# Fitting a minibinder to a response regulator

How do you grip a hydrophobic patch that has charges all around it? On this target, a response regulator from Rhodospirillales, the site combines methionine, leucine, valine, isoleucine, phenylalanine and proline side chains with lysines, glutamates and an arginine. A binder has to cover the greasy surface while accommodating its charged neighbours.

The target sequence: MSRELRRILYVDDEVMLQKVGRIALEKFGGFEVHVAGSGEEALTLAPECAPDLILLDVMMPGLDGPETFARLRALPATRETPVVFITAKAQPEEVARFKALGALGVMTKPYEPRELGNHLRALWSEESP

The starting binder, 89 residues long: SNEEKEDEIEAQLILSLYYQKQGEDGKSYLLTEKEKKILEKALKEIAKEIKNGNFPEEKIVEKDGVKFRIKISLDEDGYYRAEVEKLEQ

In silico complex, binder last:
Amino acid sequence: MSRELRRILYVDDEVMLQKVGRIALEKFGGFEVHVAGSGEEALTLAPECAPDLILLDVMMPGLDGPETFARLRALPATRETPVVFITAKAQPEEVARFKALGALGVMTKPYEPRELGNHLRALWSEESP
Amino acid sequence: SNEEKEDEIEAQLILSLYYQKQGEDGKSYLLTEKEKKILEKALKEIAKEIKNGNFPEEKIVEKDGVKFRIKISLDEDGYYRAEVEKLEQ
Repeated sequence: MSRELRRILYVDDEVMLQKVGRIALEKFGGFEVHVAGSGEEALTLAPECAPDLILLDVMMPGLDGPETFARLRALPATRETPVVFITAKAQPEEVARFKALGALGVMTKPYEPRELGNHLRALWSEESP
Repeated sequence: SNEEKEDEIEAQLILSLYYQKQGEDGKSYLLTEKEKKILEKALKEIAKEIKNGNFPEEKIVEKDGVKFRIKISLDEDGYYRAEVEKLEQ
């Protein structure tokens, strides 16, 4: 049996989207959710909470999503942790770029609150070790 | 539950706001932290009204020198949407 997706670290600097992400992932998705309000905070929290998957916003001030991803890959504790980017723009060349960086997948905003968890589980189950 | 319905409506309103504000024009990124808190509280109260059977098509929110017009609609798929305009003081 494949390992169950249980713990998610959601990274987004926008406080209202942090709230919405908890609603979508905790209440409707049934996940254990941890939230980081910046790329820098994500680098601190991810080793501590050991998430199964990191949902990472692309557009953030300071350390953006791709920069945060690169640094997560440099940390032994998170080097192998699947990352899904979430973005308002999903142009094909942007999706291809994120996948080329090694992301598990790309999600778009807005999403339907009741469906976000299902989409993450689908990406998780399609992952081949 | 009534809490789940309210939360779902609130999430729909917030997401529609940020979907409309994403892009190079950066409208969502021009709001101060104070303005965002005012909007969050307003959208939560609107979600509660909708859950209770009241559909407020428009709300004017004024607090601490900030004024917004929030228009609420129901889209073709049955999801609640918010459009926000910052008004002159």

The binder lays helix 1 across the site, flanked by helix 2 and strand 3. Every structure and binding outcome here is computed, not measured. Each trial mutates the best design so far and is compared with it.

## The two helices

Trial 1 is D7L. In helix 1, binder Asp7 rests against target Ile23 and Lys27, forming a salt bridge with the lysine. Should the variant bind worse than the starting design?

Prediction: no, it should bind better. Leu7 gives up the salt bridge and sits against Ile23, while binder Tyr79 gains a hydrogen bond to the backbone of target Tyr111. Leucine probably fits beside Ile23 better than a charged group does, and it favors a helix more than aspartate. D7L is carried forward.

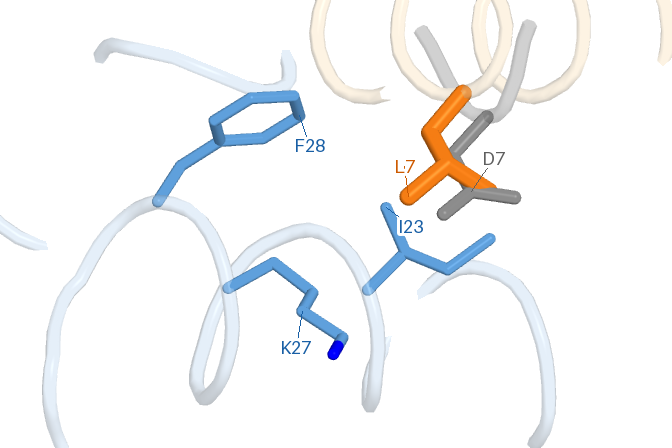
D7L with target Ile23, Lys27 and Phe28; in the close-ups, the old side chain is gray, the new one orange and the target's residues blue. Each close-up shows one of several predicted models, with close polar atoms joined by dashes; some don't hold up in repeat predictions, and the text doesn't count them.

Trial 2 is L15Q. Binder Leu15, further along helix 1, touches target Val20, Tyr111 and Pro113. Is the variant a stronger binder?

Prediction: no, about equivalent. Gln15 contacts Val20 and Pro110 and hydrogen-bonds to the Tyr111 backbone, while binder Tyr79 loses its bond to that backbone. The gains and losses seem to cancel, and Leu15 stays.

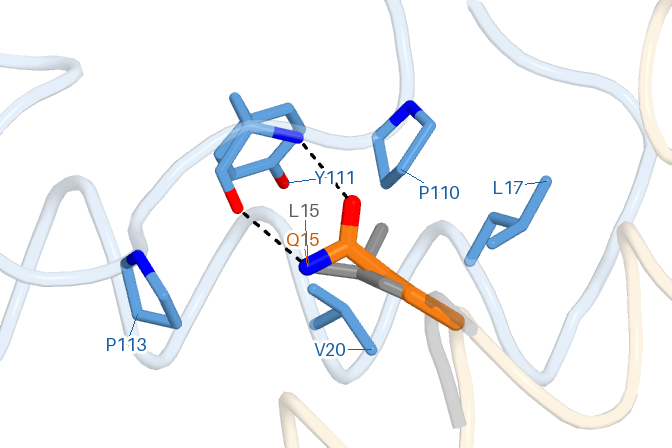
L15Q with target Leu17, Val20, Pro110, Tyr111 and Pro113.

Trial 3 is K44E. Binder Lys44, in helix 2, has no lasting contact with the target. How would you characterise the outcome?

Prediction: impaired binding. Glu44 only grazes target Lys19. An opposite charge there looks attractive on paper, and the contacts do not explain the decline. Lys44 stays.

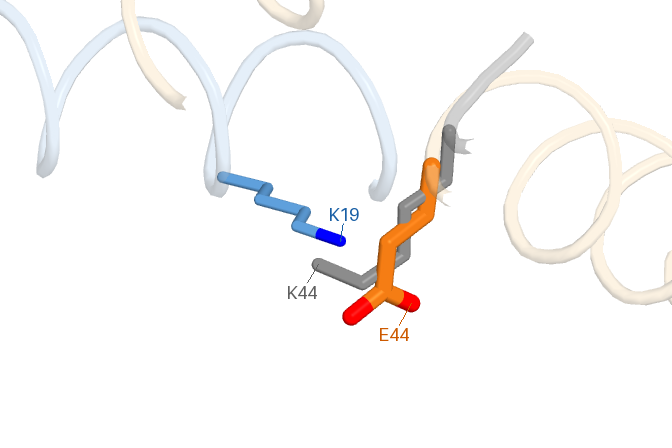
K44E with target Lys19.

## Facing the loop around target Pro110

Trial 4 is Y19W+D25E. Binder Tyr19, in helix 1, lies against target Leu17, Ala88, Lys109 and Pro110 and hydrogen-bonds to Lys109. Binder Asp25, in a loop, just brushes target Met59. What does the pair do to the interaction?

Prediction: it loosens it. Trp19 loses Leu17 and the hydrogen bond, and Glu25 makes no regular contact. Tryptophan may fit less well than tyrosine, though the two mutations cannot be separated. Neither is kept.

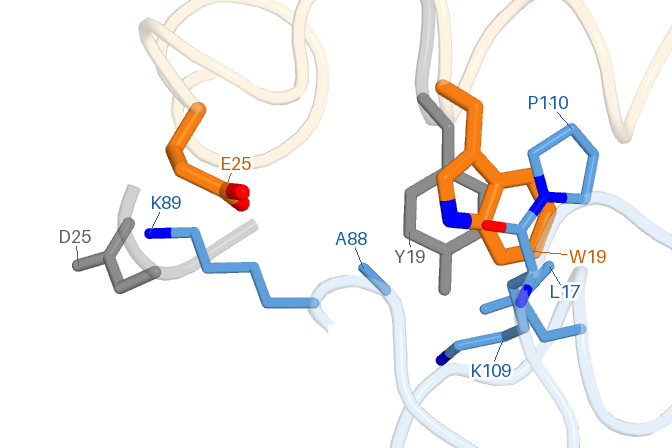
Y19W+D25E with target Leu17, Ala88, Lys89, Lys109 and Pro110.

Trial 5 is L15F+E40K. Binder Leu15 touches target Val20, Tyr111 and Pro113, and binder Glu40, in helix 2, forms a salt bridge with target Lys19. Does the binder now attach better?

Prediction: no, far less well. No reliable binding arrangement emerges, so there are no new contacts to read. A lysine facing Lys19 could be repelled, and phenylalanine could crowd the centre. Both are dropped.

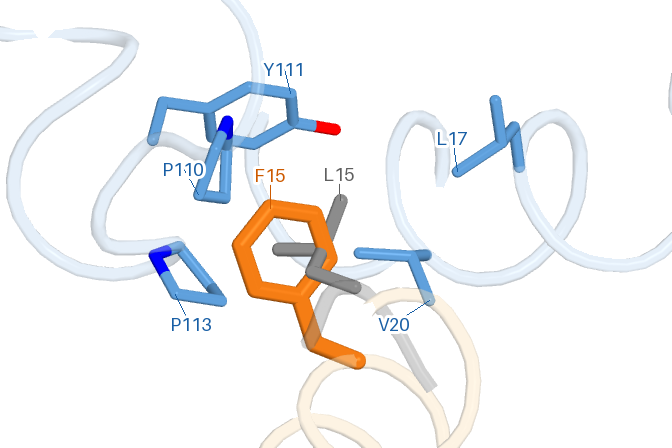
L15F with target Leu17, Val20, Pro110, Tyr111 and Pro113.

Trial 6 is L15F+E24G, pairing the same replacement of binder Leu15 with one at binder Glu24, a loop residue that skims target Lys89. True or false: this favors binding?

Prediction: false, it disfavors binding. Phe15 reaches target Leu17, Val20, Pro110 and Tyr111 but leaves Pro113, as does binder Gln12. Gly24 makes no steady contact. The ring may be too bulky, although glycine could also unsettle the loop. The pair is set aside.

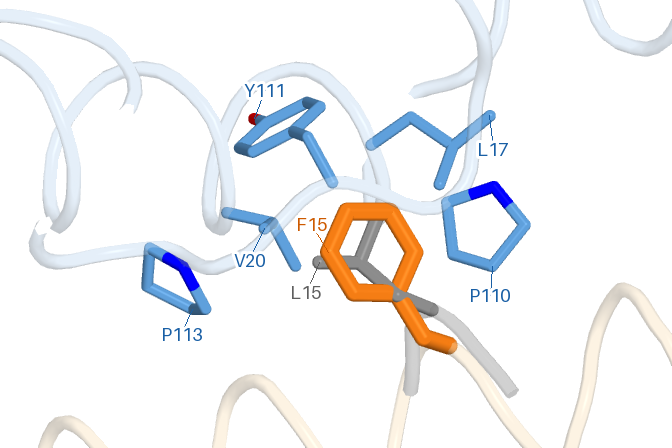
L15F, from the L15F+E24G variant, with target Leu17, Val20, Pro110, Tyr111 and Pro113.

Trial 7 is Y19M+Y79L. Binder Tyr19 spans target Leu17, Ala88, Lys109 and Pro110. Binder Tyr79, in strand 3, leans on target Glu112 and hydrogen-bonds to the Tyr111 backbone. Should this variant bind worse?

Prediction: yes, far worse. Met19 retains only Lys109 and Pro110, Leu79 retains Glu112, and both tyrosines' hydrogen bonds disappear. Reduced coverage and lost polar contacts probably add up, in unknown shares. Both tyrosines stay.

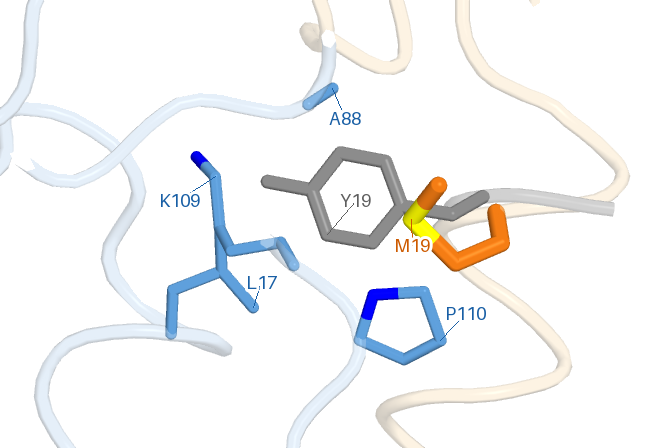
Y19M with target Leu17, Ala88, Lys109 and Pro110.

## The first turns of helix 1

Trial 8 is E8W. Binder Glu8 lies against target Phe28 and Arg114 and forms a salt bridge with the arginine. Is the variant a stronger binder?

Prediction: no, much weaker. Trp8 touches Phe28, Glu112, Pro113 and Arg114 and hydrogen-bonds to Glu112. However, the binder shifts, and neither position 8 nor binder Glu4 now forms a salt bridge with Arg114. Extra surface apparently cannot replace that charge pairing, so Glu8 stays.

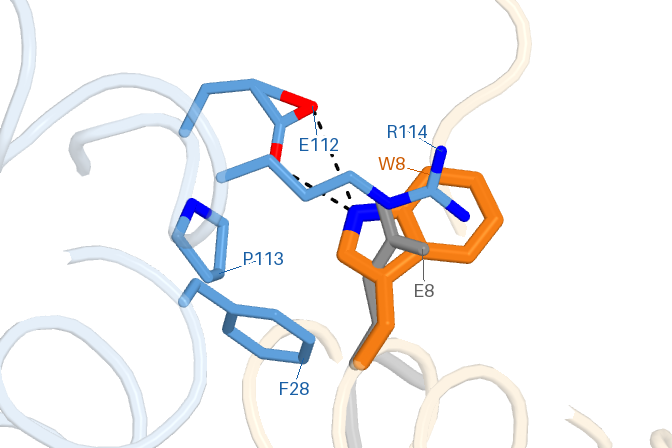
E8W with target Phe28, Glu112, Pro113 and Arg114.

Trial 9 is I14P. Binder Ile14, midway along helix 1, covers target Met16 and Val20. How would you describe the outcome?

Prediction: impaired binding. Pro14 touches the same residues, but the binder moves, and its Tyr18 and Lys36 lose interactions with target Glu14. Proline lacks the backbone NH that a helix uses for hydrogen bonding, so distortion is a likely cause. Ile14 stays.

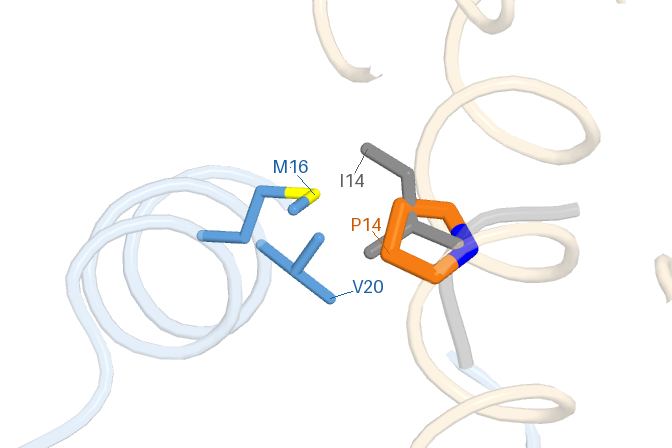
I14P with target Met16 and Val20.

Trial 10 is L7I. Binder Leu7 sits against target Ile23. What does swapping it for its isomer do to the interaction?

Prediction: it loosens it. Ile7 touches Ile23 and Lys27, but nearby binder Glu4 loses its hold on target Phe28 and Arg114. Isoleucine branches close to the backbone and may seat this end of the helix differently, which suggests that shape matters as well as hydrophobicity. Leu7 stays.

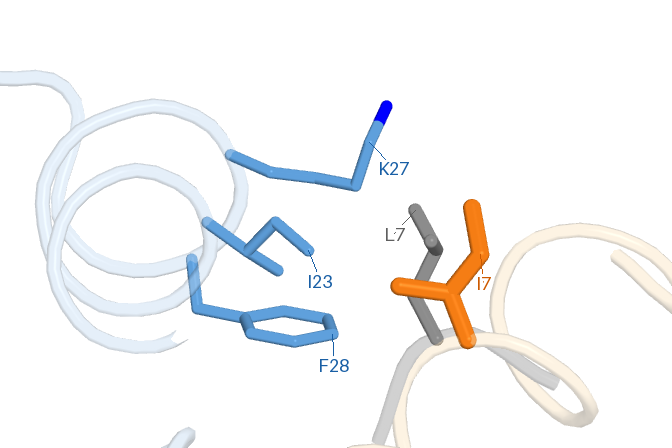
L7I with target Ile23, Lys27 and Phe28.

Trial 11 is E4R+R81L. Binder Glu4 touches target Phe28 and forms a salt bridge with Arg114, while binder Arg81, in strand 3, grazes target Pro110. Does the binder attach better?

Prediction: no, far less well. Arg4 keeps Phe28 and hydrogen-bonds to the backbone of target Lys27, but brings a positive charge close to Arg114. Leu81 makes no lasting contact. Repulsion is a plausible cause, and the pair is dropped.

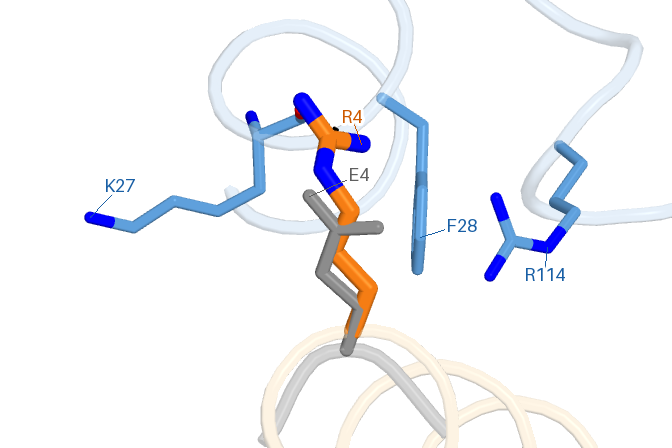
E4R with target Lys27, Phe28 and Arg114.

Trial 12 is E4R+R81Y. It replaces the same binder residues, Glu4 beside target Phe28 and Arg114, and Arg81 near Pro110. True or false: this version favors binding?

Prediction: false, it strongly disfavors binding. Arg4 again sits near Arg114, and Tyr81 finds no steady partner. The repeat is consistent with a charge clash, but both variants also remove Arg81, so E4R is not isolated. Neither mutation is kept.

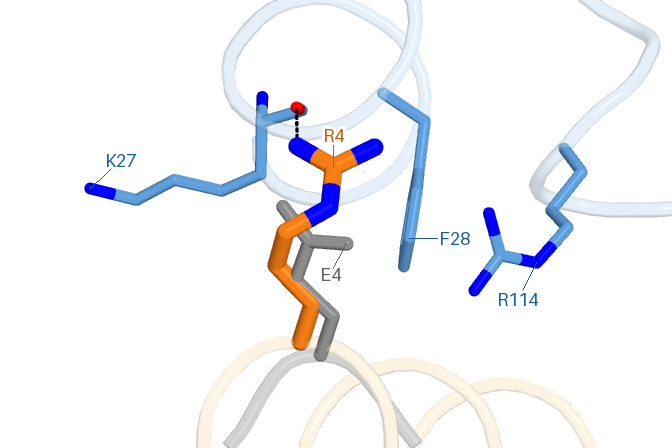
E4R, from the E4R+R81Y variant, with target Lys27, Phe28 and Arg114.

## The centre of the interface and its flanks

Trial 13 is L15K+Y19H. Binder Leu15 covers target Val20, Tyr111 and Pro113, and binder Tyr19, a turn away, reaches from target Leu17 to Lys109. Should the variant bind worse?

Prediction: yes, far worse. The binder finds no dependable placement. Lysine may bury a charge against nonpolar surface, and histidine is shorter than tyrosine, but these remain chemical guesses. Both are dropped.

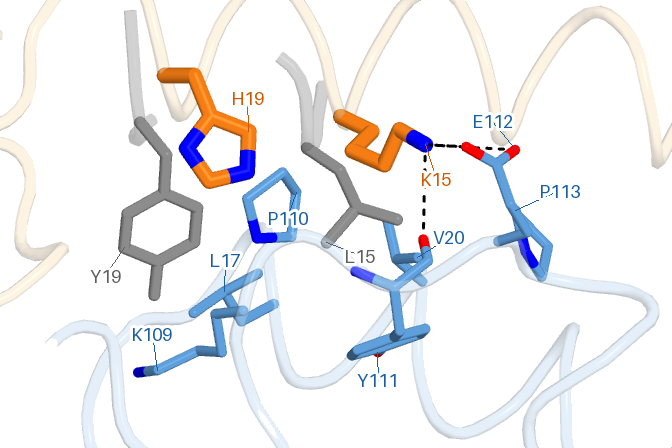
L15K+Y19H with target Leu17, Val20, Lys109, Pro110, Tyr111, Glu112 and Pro113.

Trial 14 is L15Y+Y19H, again replacing binder Leu15, over target Val20, and binder Tyr19, hydrogen-bonded to target Lys109. Is this variant a stronger binder?

Prediction: no, much weaker. Tyr15 touches target Leu17, Val20, Pro110 and Tyr111 and hydrogen-bonds to the Tyr111 backbone. His19 loses Leu17, Ala88 and the bond to Lys109, and binder Glu4 lets go of target Phe28 and Arg114. Crowding at 15 and poor reach at 19 could both contribute. The pair is not kept.

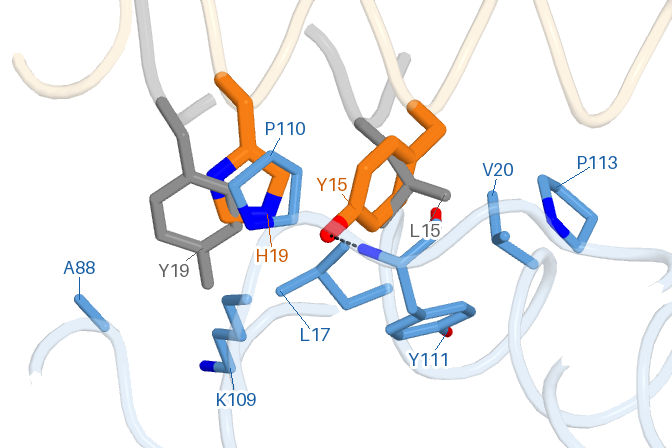
L15Y+Y19H with target Leu17, Val20, Ala88, Lys109, Pro110, Tyr111 and Pro113.

Trial 15 is E8T+K36R. Binder Glu8 touches target Phe28 and pairs with Arg114. Binder Lys36, in helix 2, touches target Met16 and pairs with Glu14. How would you characterise the outcome?

Prediction: severely impaired binding, with no trustworthy model of the complex. Threonine removes the negative charge at 8, as tryptophan did, whereas arginine preserves the positive charge at 36. That makes E8T a suspect without clearing K36R. Both are dropped.

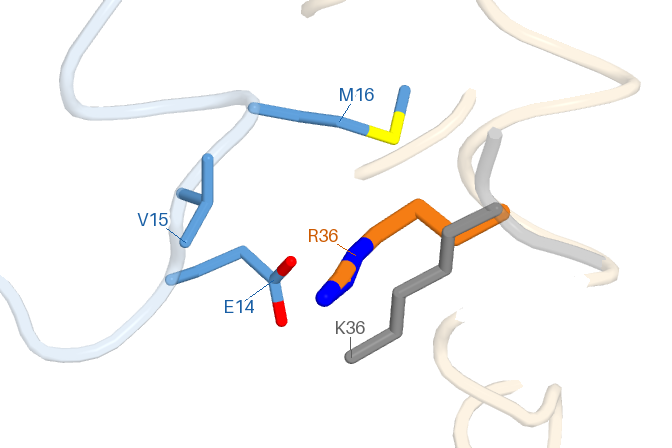
K36R, with the variant laid onto the earlier design's pose, beside target Glu14, Val15 and Met16.

Trial 16 is L15Q+Y18L. Binder Leu15 touches target Val20, Tyr111 and Pro113. Binder Tyr18, also in helix 1, lies on target Glu14, Met16 and Leu17 and hydrogen-bonds to Glu14. What does the pair do to the interaction?

Prediction: it tightens it. Gln15 again contacts Val20 and Pro110 and bonds to the Tyr111 backbone. Leu18 keeps the tyrosine's neighbours without its hydrogen bond. The binder shifts, with its Ala11 meeting target Val20 and Ile23, its Glu10 pairing with target Lys19, and its Glu4 losing the salt bridge to Arg114.

L15Q alone made little difference, so the gain points to Y18L, at least alongside Gln15. The smaller side chain may let the helix settle more comfortably. Both mutations are carried forward, joining D7L.

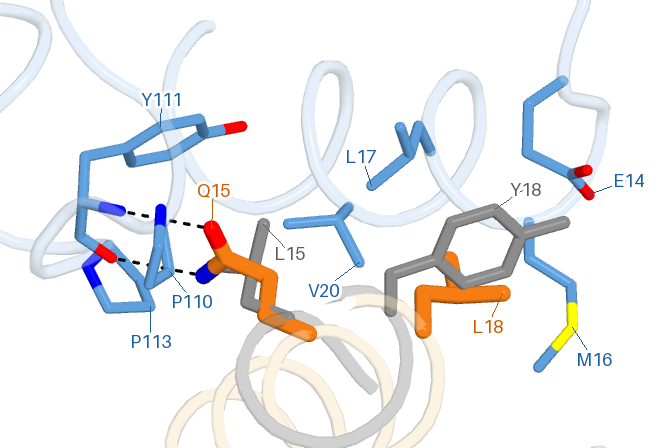
L15Q+Y18L with target Glu14, Met16, Leu17, Val20, Pro110, Tyr111 and Pro113.

## Around target Lys19

Trial 17 is E10D. Binder Glu10, in helix 1, forms a salt bridge with target Lys19. Does the binder attach better with the shorter acid?

Prediction: no, less well. Asp10 makes no steady contact, binder Ala11 loses target Ile23, and binder Tyr19 loses target Ala88. Aspartate is a poorer helix former, which may disturb packing along the helix. Glu10 stays.

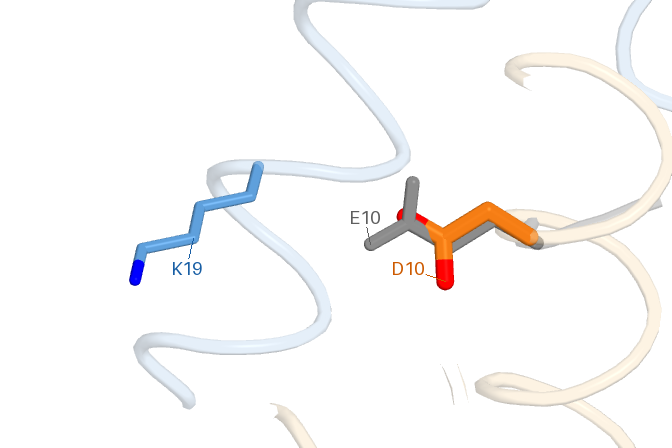
E10D with target Lys19.

Trial 18 is E10L, removing the charge that binder Glu10 presents to target Lys19. True or false: this favors binding?

Prediction: false, binding is about unaffected. Leu10 also has no lasting contact, so the missing salt bridge alone is unlikely to explain the E10D result. What leucine and glutamate share is a liking for helices. Glu10 is retained.

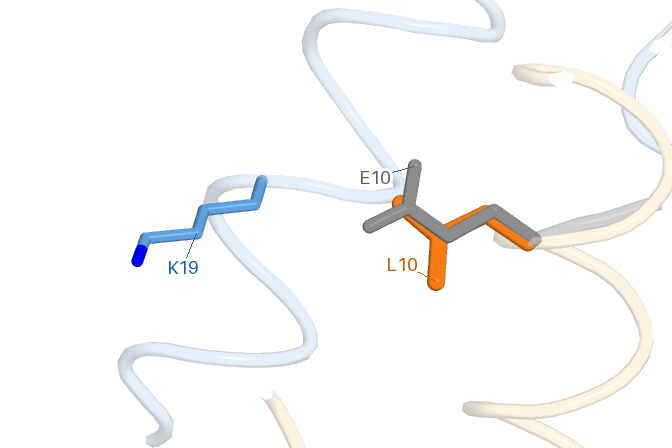
E10L with target Lys19.

Trial 19 is E40A. Binder Glu40 touches target Met16 and forms a salt bridge with Lys19. Should the variant bind worse?

Prediction: no, about the same. Ala40 keeps the Met16 contact without the salt bridge. That pairing seems dispensable, perhaps because binder Glu10 can still partner Lys19. Glu40 is retained.

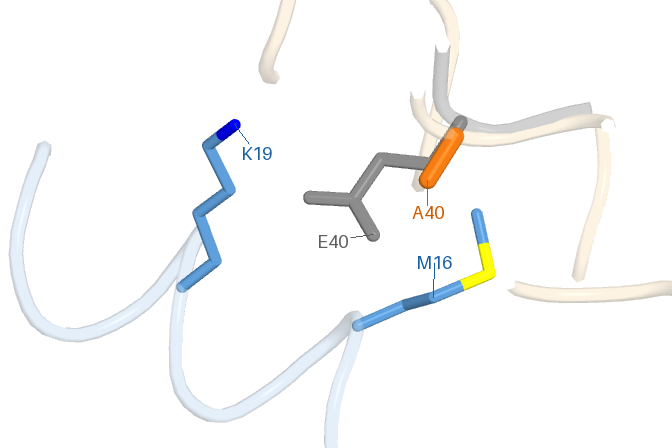
E40A with target Met16 and Lys19.

## What this target wants

The best design overall is D7L+L15Q+Y18L. Its modelled interface is confident, and it is predicted to bind far better than the starting design.

The final sequence: SNEEKELEIEAQLIQSLLYQKQGEDGKSYLLTEKEKKILEKALKEIAKEIKNGNFPEEKIVEKDGVKFRIKISLDEDGYYRAEVEKLEQ

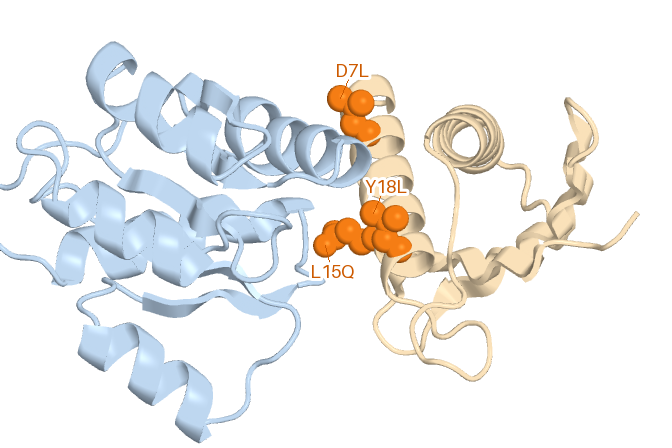
The final complex, with the target pale blue, the binder pale orange and the side chains that differ from the start as orange spheres.

The predictions favor an unbroken helix 1 with modest side chains over the hydrophobic patch. On the binder, that means Leu7 against target Ile23, Ala11 and Ile14 over Val20, and Leu18 against Met16 and Leu17. Binder position 15 accepts leucine or glutamine, and the best design uses glutamine to reach the target's Tyr111 backbone. Tyrosine looks best at binder position 19, where it covers target Pro110 and hydrogen-bonds to Lys109, though its replacements all came with a second mutation.

Among the charges, the predictions favor keeping binder Glu8 opposite target Arg114. Evidence for binder Glu4, Lys36 and Tyr79 is less direct, since they were only changed in paired mutations. The salt bridges from binder positions 10 and 40 to target Lys19 each appear optional.

The predictions argue against proline at binder position 14, aspartate at 7 or 10, isoleucine at 7, tryptophan at 8 and glutamate at 44. More tentatively, they discourage aromatic rings or lysine at 15, and positive charges facing target Arg114 or Lys19 from binder positions 4 and 40.